User: The target is a flavodoxin from Alphaproteobacteria: MTKVLVVYYSRTGHTRQIAEAIASACGGDLEAILEPRSRMGVFGFIRSVIESLWESVAEIAPSKKSPGDYDLVILGTPVWAGNMSSPMRAYIRRYRERLPRVAFFCSLIGANPDKALPKMAAACGKDAAATLEVRESELQAGAHTAKISDFLKSIEL

The starting design is an 87-residue minibinder: FEELLRRKLRKQGFSEAEIDEFVRRFKEGAESDEKTAEFGEYLLELYARTGSTVARLAIGLFEAALKDPDGEPQEPLDAFLEGLENV

Computed backbone of the complex, before any changes:
Amino acid sequence: MTKVLVVYYSRTGHTRQIAEAIASACGGDLEAILEPRSRMGVFGFIRSVIESLWESVAEIAPSKKSPGDYDLVILGTPVWAGNMSSPMRAYIRRYRERLPRVAFFCSLIGANPDKALPKMAAACGKDAAATLEVRESELQAGAHTAKISDFLKSIEL
Amino acid sequence: FEELLRRKLRKQGFSEAEIDEFVRRFKEGAESDEKTAEFGEYLLELYARTGSTVARLAIGLFEAALKDPDGEPQEPLDAFLEGLENV
Repeated sequence: MTKVLVVYYSRTGHTRQIAEAIASACGGDLEAILEPRSRMGVFGFIRSVIESLWESVAEIAPSKKSPGDYDLVILGTPVWAGNMSSPMRAYIRRYRERLPRVAFFCSLIGANPDKALPKMAAACGKDAAATLEVRESELQAGAHTAKISDFLKSIEL
Repeated sequence: FEELLRRKLRKQGFSEAEIDEFVRRFKEGAESDEKTAEFGEYLLELYARTGSTVARLAIGLFEAALKDPDGEPQEPLDAFLEGLENV
């Protein structure tokens, strides 16, 4: 039985909703990346913008679940300026040496091509077993459920 | 991004010292709420004095934050980058 951890960062809840659906569908454990400093409000908005532009590494709380205890870690992030979020970047840098096999998902708004997933692979130093992109419109329409099923099937879950 | 930003500021006639200050204040704006506010004030003063399009674009990020502070930054950020490319 494959032991799966779903690790995600979410500012506005879209990525969390996707992560919860993935964890439910595969029976995996769920871990939110938490920050000691709030990212909500005007200042959090501007901080998110600046950190995305410079590809900064955010301060994050220590993980409660060790990724090394799992057979597969699924990493999920919103896309900002074609990049992973700075909290997800911090997680990958902190836990890179303990990551087992990985898969990625992201949440998108707008029409711009997503380059975040290749950047996540580079940060992990390994290829993803599978990737998933879910647009906000797809999430609102409930279309993400079928995409999640296909994603999990592609990694034999 | 930093290289792109510096190039566009230089195109607008700023000295290297002025460019260094702009970049420093922008980057420092993520460090604390106080630095964020200082960056915003700097932009308003710079725009009032120079009319810089780059300063105006950065002010747009603050306008977006004020309009929907708990919203996703992706679309305002994309608009900023598109505008900067066109300077």

Where does it sit on the target?

Expert: All structures and outcomes here are computed predictions, and none comes from an experiment. The binder lies along a largely hydrophobic target helix that presents V42, F43, F45, I46, V49, I50, L53 and W54. It also reaches target loops carrying R11 and T12, R37, W80 and A81, and I109. Each mutation is made in the binder and compared with the parent sequence, the best design up to that point.

User: Does L5→E raise, lower or preserve binding?

Expert: It is predicted to preserve it. L5, in the binder's first helix, only grazes target W54, and glutamate does the same. Binder L81 picks up a contact with target A81, to no evident benefit. Position 5 seems too peripheral for a charge to matter, and leucine stays.

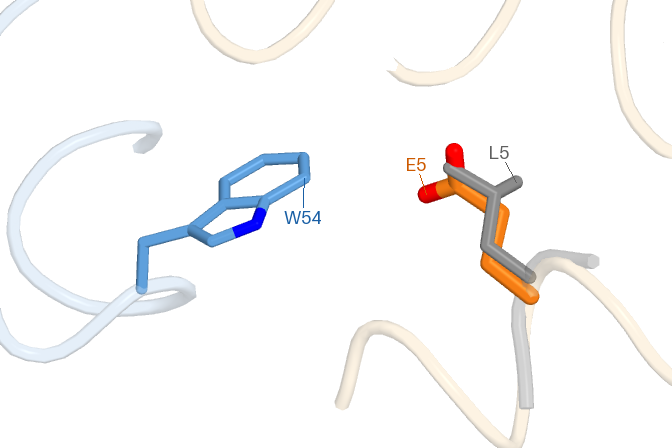
L5→E beside target W54, with the old side chain in gray, the new one in orange and target residues in blue. Only one of the repeated predictions is pictured each time, with dashes for its possible hydrogen bonds; a bond that most other predictions lack is treated as absent in the text.

User: How does E31→Y affect affinity?

Expert: The modelled affinity shows no discernible change. Glutamate could in principle pair with an arginine, and tyrosine could stack against one, but from this spot in the second helix both merely brush target R37. The parent sequence is kept.

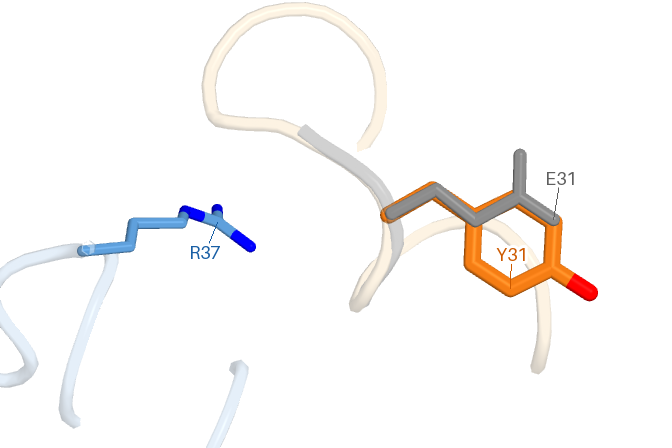
E31→Y near target R37.

User: Does the D33→E variant outperform the parent sequence?

Expert: No, they are predicted to perform alike, so D33 stays. In the third helix, D33 forms a salt bridge with target R37 and rests against F43. The longer glutamate keeps F43 but loses the bridge. Binder A30 also loses its backbone hydrogen bond to R37, and L66 leaves target V42, while E2 gains packing on target W54. The R37 interactions therefore look dispensable, perhaps because exposed polar pairs compete with water.

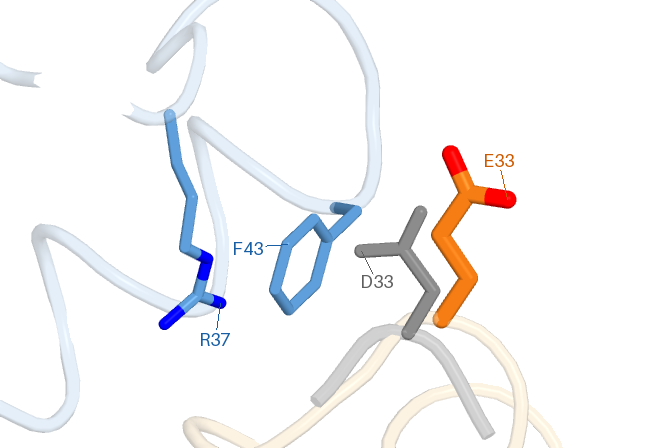
D33→E with target R37 and F43.

User: Would an A65→V variant lose grip on the target?

Expert: Yes, its predicted grip loosens sharply, and it is dropped. A65, in the fourth helix, nestles against target V42, F45 and I46. With valine, no reliable binding arrangement emerges, so there are no new contacts to inspect. The likely explanation is that the helices meet too closely here to admit a branched side chain.

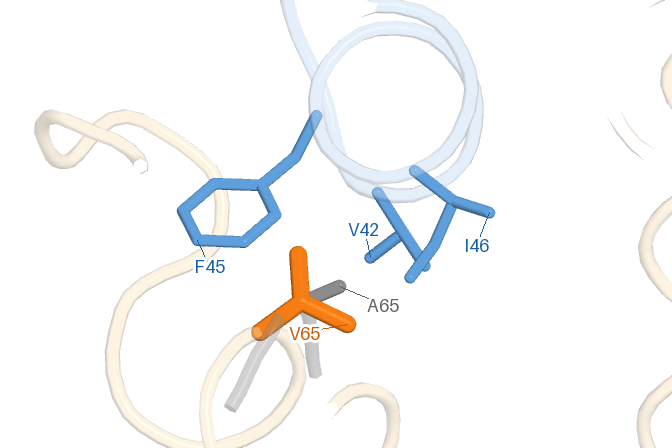
A65→V against target V42, F45 and I46.

User: Is binding raised, lowered or preserved by F1→S?

Expert: Predicted binding is lowered, and F1 is retained. Although it sits at the very start of the chain, its ring covers target L53 and W54. The serine variant cannot be placed on the target with confidence. A small polar side chain presumably cannot replace that hydrophobic cover.

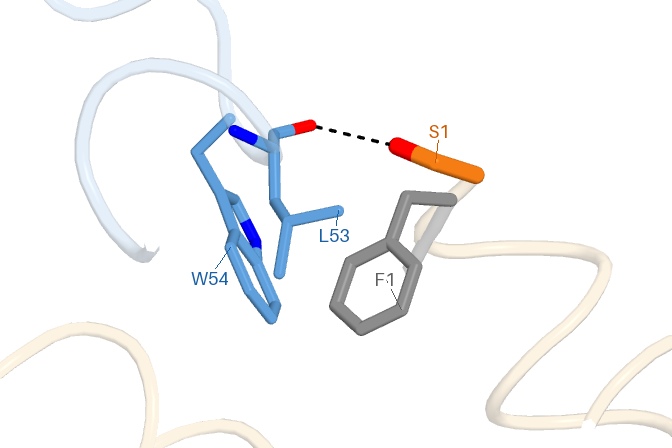
F1→S with target L53 and W54.

User: What is the effect of F26→I on affinity?

Expert: Computed affinity decreases, so F26 remains. From the second helix, phenylalanine spans target I50, L53 and W54. Isoleucine holds I50 and W54 but misses L53, and new packing between binder E2 and W54 does not compensate. This suggests that the patch needs the ring's reach as well as its hydrophobicity.

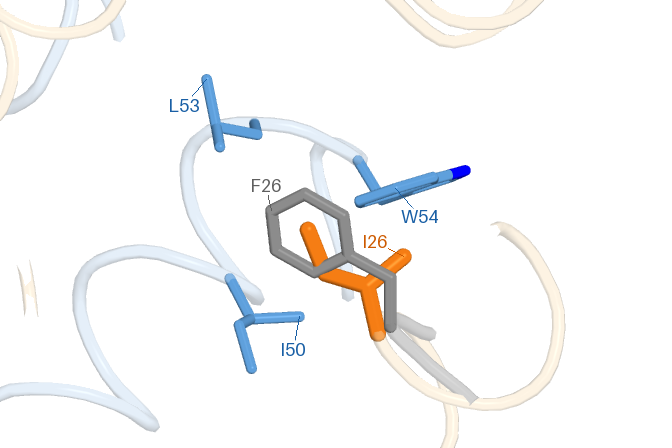
F26→I facing target I50, L53 and W54.

User: Does F1→R bind better than the parent sequence?

Expert: No, it underperforms in the prediction and is set aside. Arginine gives up the packing on target L53 and W54, hydrogen bonds to the backbone of target A81, and comes near the like charge of target K119. Binder E2 trades its hydrogen bond to W54 for packing. Serine and arginine differ greatly in size, so their shared problem is probably the loss of the nonpolar ring.

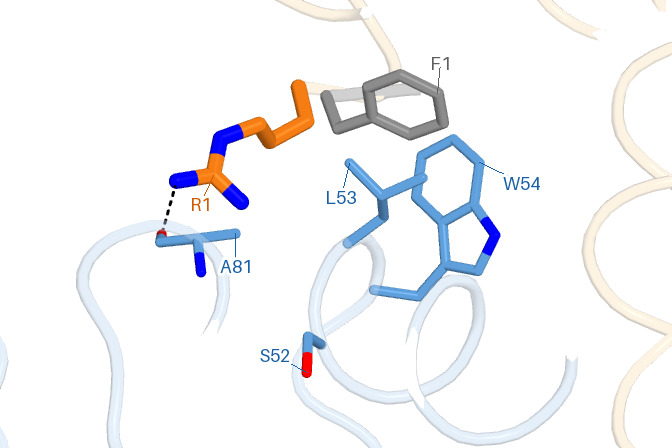
F1→R with target S52, L53, W54 and A81.

User: Would A37→L loosen the binder's grip?

Expert: No, the grip is expected to stay the same. A37, in the third helix, scarcely reaches target F43, whereas leucine packs against it. Binder D33 and T36 already touch that ring, so further cover may add little. Alanine is kept.

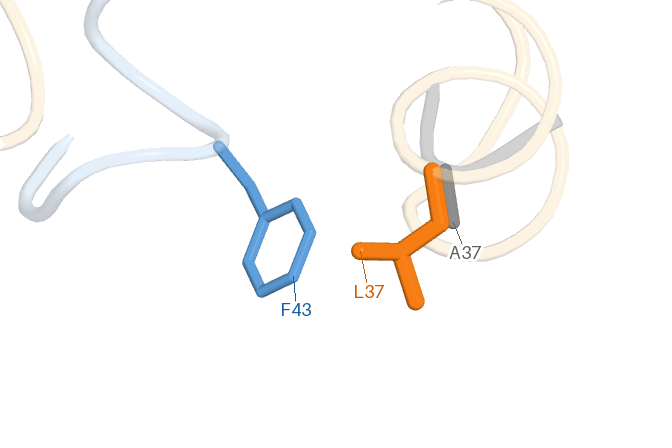
A37→L next to target F43.

User: Does L77→M strengthen binding, weaken it or leave it alone?

Expert: It leaves predicted binding about where it was. L77, in the fifth helix, lies against target L53, W80 and A81. Methionine keeps W80 and A81 and exchanges L53 for V49 and S52. Either nonpolar side chain appears to fill this space adequately, and L77 carries on.

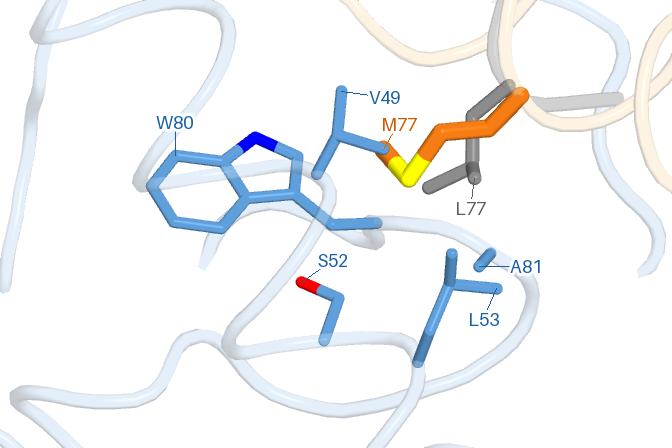
L77→M among target V49, S52, L53, W80 and A81.

User: How does affinity respond to D78→N?

Expert: No discernible effect is predicted. Also in the fifth helix, D78 skims target A81, and asparagine skims target N112 instead. Neither engages the surface much, which may be why removing the charge makes no difference. The parent sequence stands.

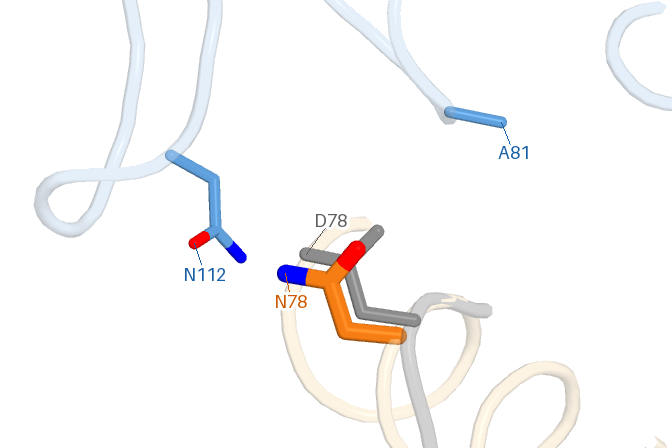
D78→N near target A81 and N112.

User: Does Q74→L outperform the parent sequence?

Expert: No, it is predicted to underperform and is not adopted. Q74, near the start of the fifth helix, packs against target I109 and hydrogen bonds to its backbone. Leucine keeps the packing, but its side chain cannot hydrogen bond, which probably leaves a polar backbone group without a partner.

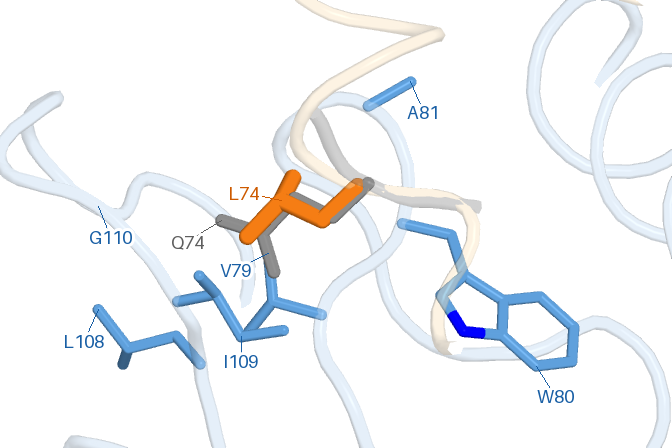
Q74→L with target V79, W80, A81, L108, I109 and G110.

User: Would the binder lose grip with S32→D?

Expert: No, its modelled grip is unchanged. Position 32, in the loop between the second and third helices, has only glancing contact with target R37 as either serine or aspartate. The added negative charge forms no salt bridge, and serine stays.

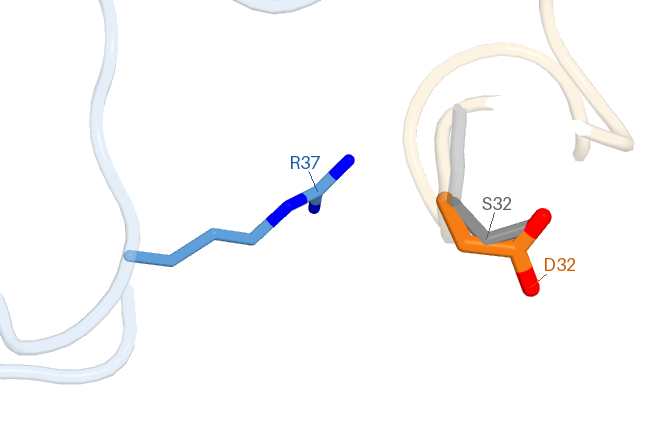
S32→D near target R37.

User: Does Q74→E raise, lower or preserve binding?

Expert: It raises predicted binding by a large margin, and this variant becomes the parent sequence. Where glutamine engaged only target I109, glutamate hydrogen bonds to the backbone of I109, G110 and A111 and packs against L108, I109 and A111. A carboxylate can accept hydrogen bonds from successive backbone NH groups, so this loop plausibly cradles the negative charge. The gain comes even though binder E72 now lies near the like-charged target E136.

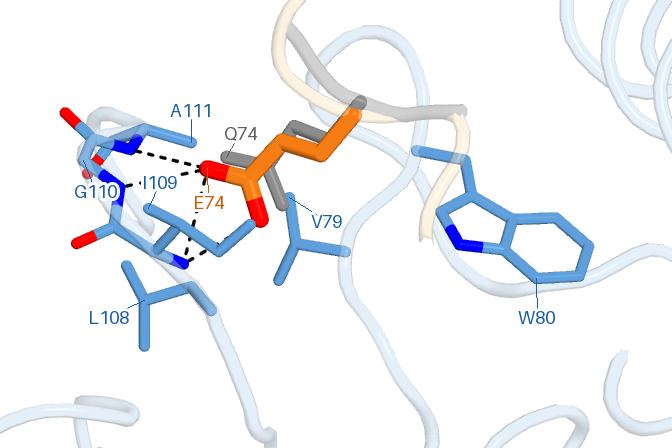
Q74→E with target V79, W80, L108, I109, G110 and A111.

User: With E74 in place, what does E72→D do to affinity?

Expert: Predicted affinity increases, and D72 joins E74 in the parent sequence. In the loop before the fifth helix, E72 hydrogen bonds to target T12 and W80 and packs against T12 and I109. The shorter aspartate keeps the W80 bond and the I109 contact, lets go of T12, and is no longer close to target E136. Binder L5 also slips off target W54. Reduced repulsion may outweigh the lost contacts.

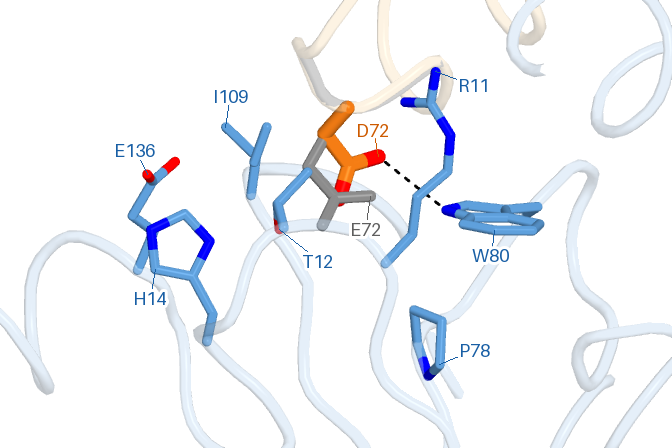
E72→D with target R11, T12, H14, P78, W80, I109 and E136.

User: Does E74→D bind better than this parent sequence?

Expert: No, it is computed to underperform, so E74 stays. Aspartate still hydrogen bonds to the backbone of target G110, but loses L108, I109 and A111, turning instead to W80 and the backbone of A81. Binder L81 also loses contact with target A81. The charge is the same, so glutamate's extra length is probably what seats the carboxylate in the loop.

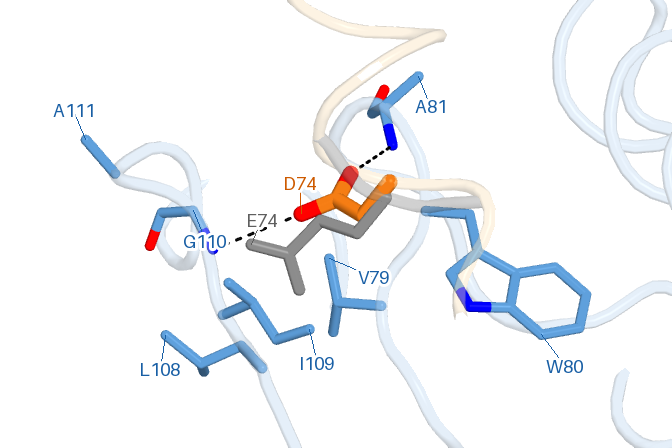
E74→D with target V79, W80, A81, L108, I109, G110 and A111.

User: Would a D72→R variant lose grip?

Expert: Yes, its predicted grip loosens greatly, and D72 is retained. Arginine still touches target I109, but replaces the hydrogen bond to W80 with one to the backbone of target S107. Nearby, binder E74, E75 and L77 lose their packing on target L108, I109 and W80, respectively. Avoiding a negative charge near E136 is evidently not enough: the long cationic side chain seems to unsettle this whole region.

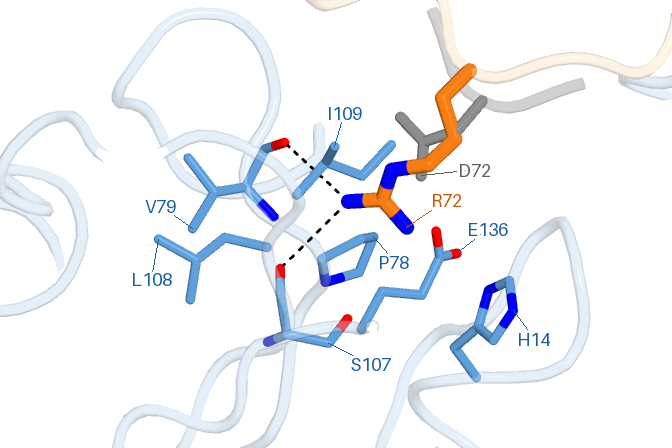
D72→R with target H14, P78, V79, S107, L108, I109 and E136.

User: Which design comes out best overall?

Expert: The one carrying Q74→E and E72→D, which is predicted to bind far better than the start, with a confidently modelled interface.

Its sequence is: FEELLRRKLRKQGFSEAEIDEFVRRFKEGAESDEKTAEFGEYLLELYARTGSTVARLAIGLFEAALKDPDGDPEEPLDAFLEGLENV

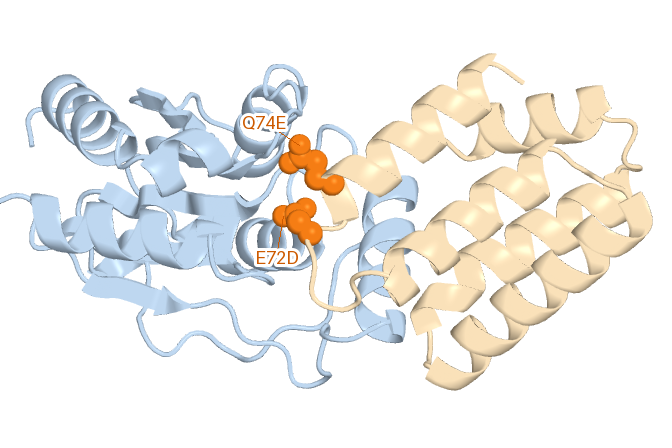
The final complex, with the target in pale blue, the binder in pale orange and the side chains changed from the start as orange spheres.

User: What does this target want from a binder?

Expert: The predictions favor close nonpolar packing along the target helix. That means aromatic rings at binder positions 1 and 26 over target L53 and W54, a small alanine at 65 against V42, F45 and I46, and leucine or methionine at 77 beside W80. At the target loops they favor acids of particular lengths: glutamate at 74 to meet the backbone from I109 to A111, and aspartate at 72 to bond with W80 while staying clear of E136.

They disfavor polar replacements at 1, isoleucine at 26, extra bulk at 65, leucine or aspartate at 74, and arginine at 72. The mutations tried at 5, 31, 32, 33, 37 and 78 make little predicted difference, so those positions appear to offer more freedom.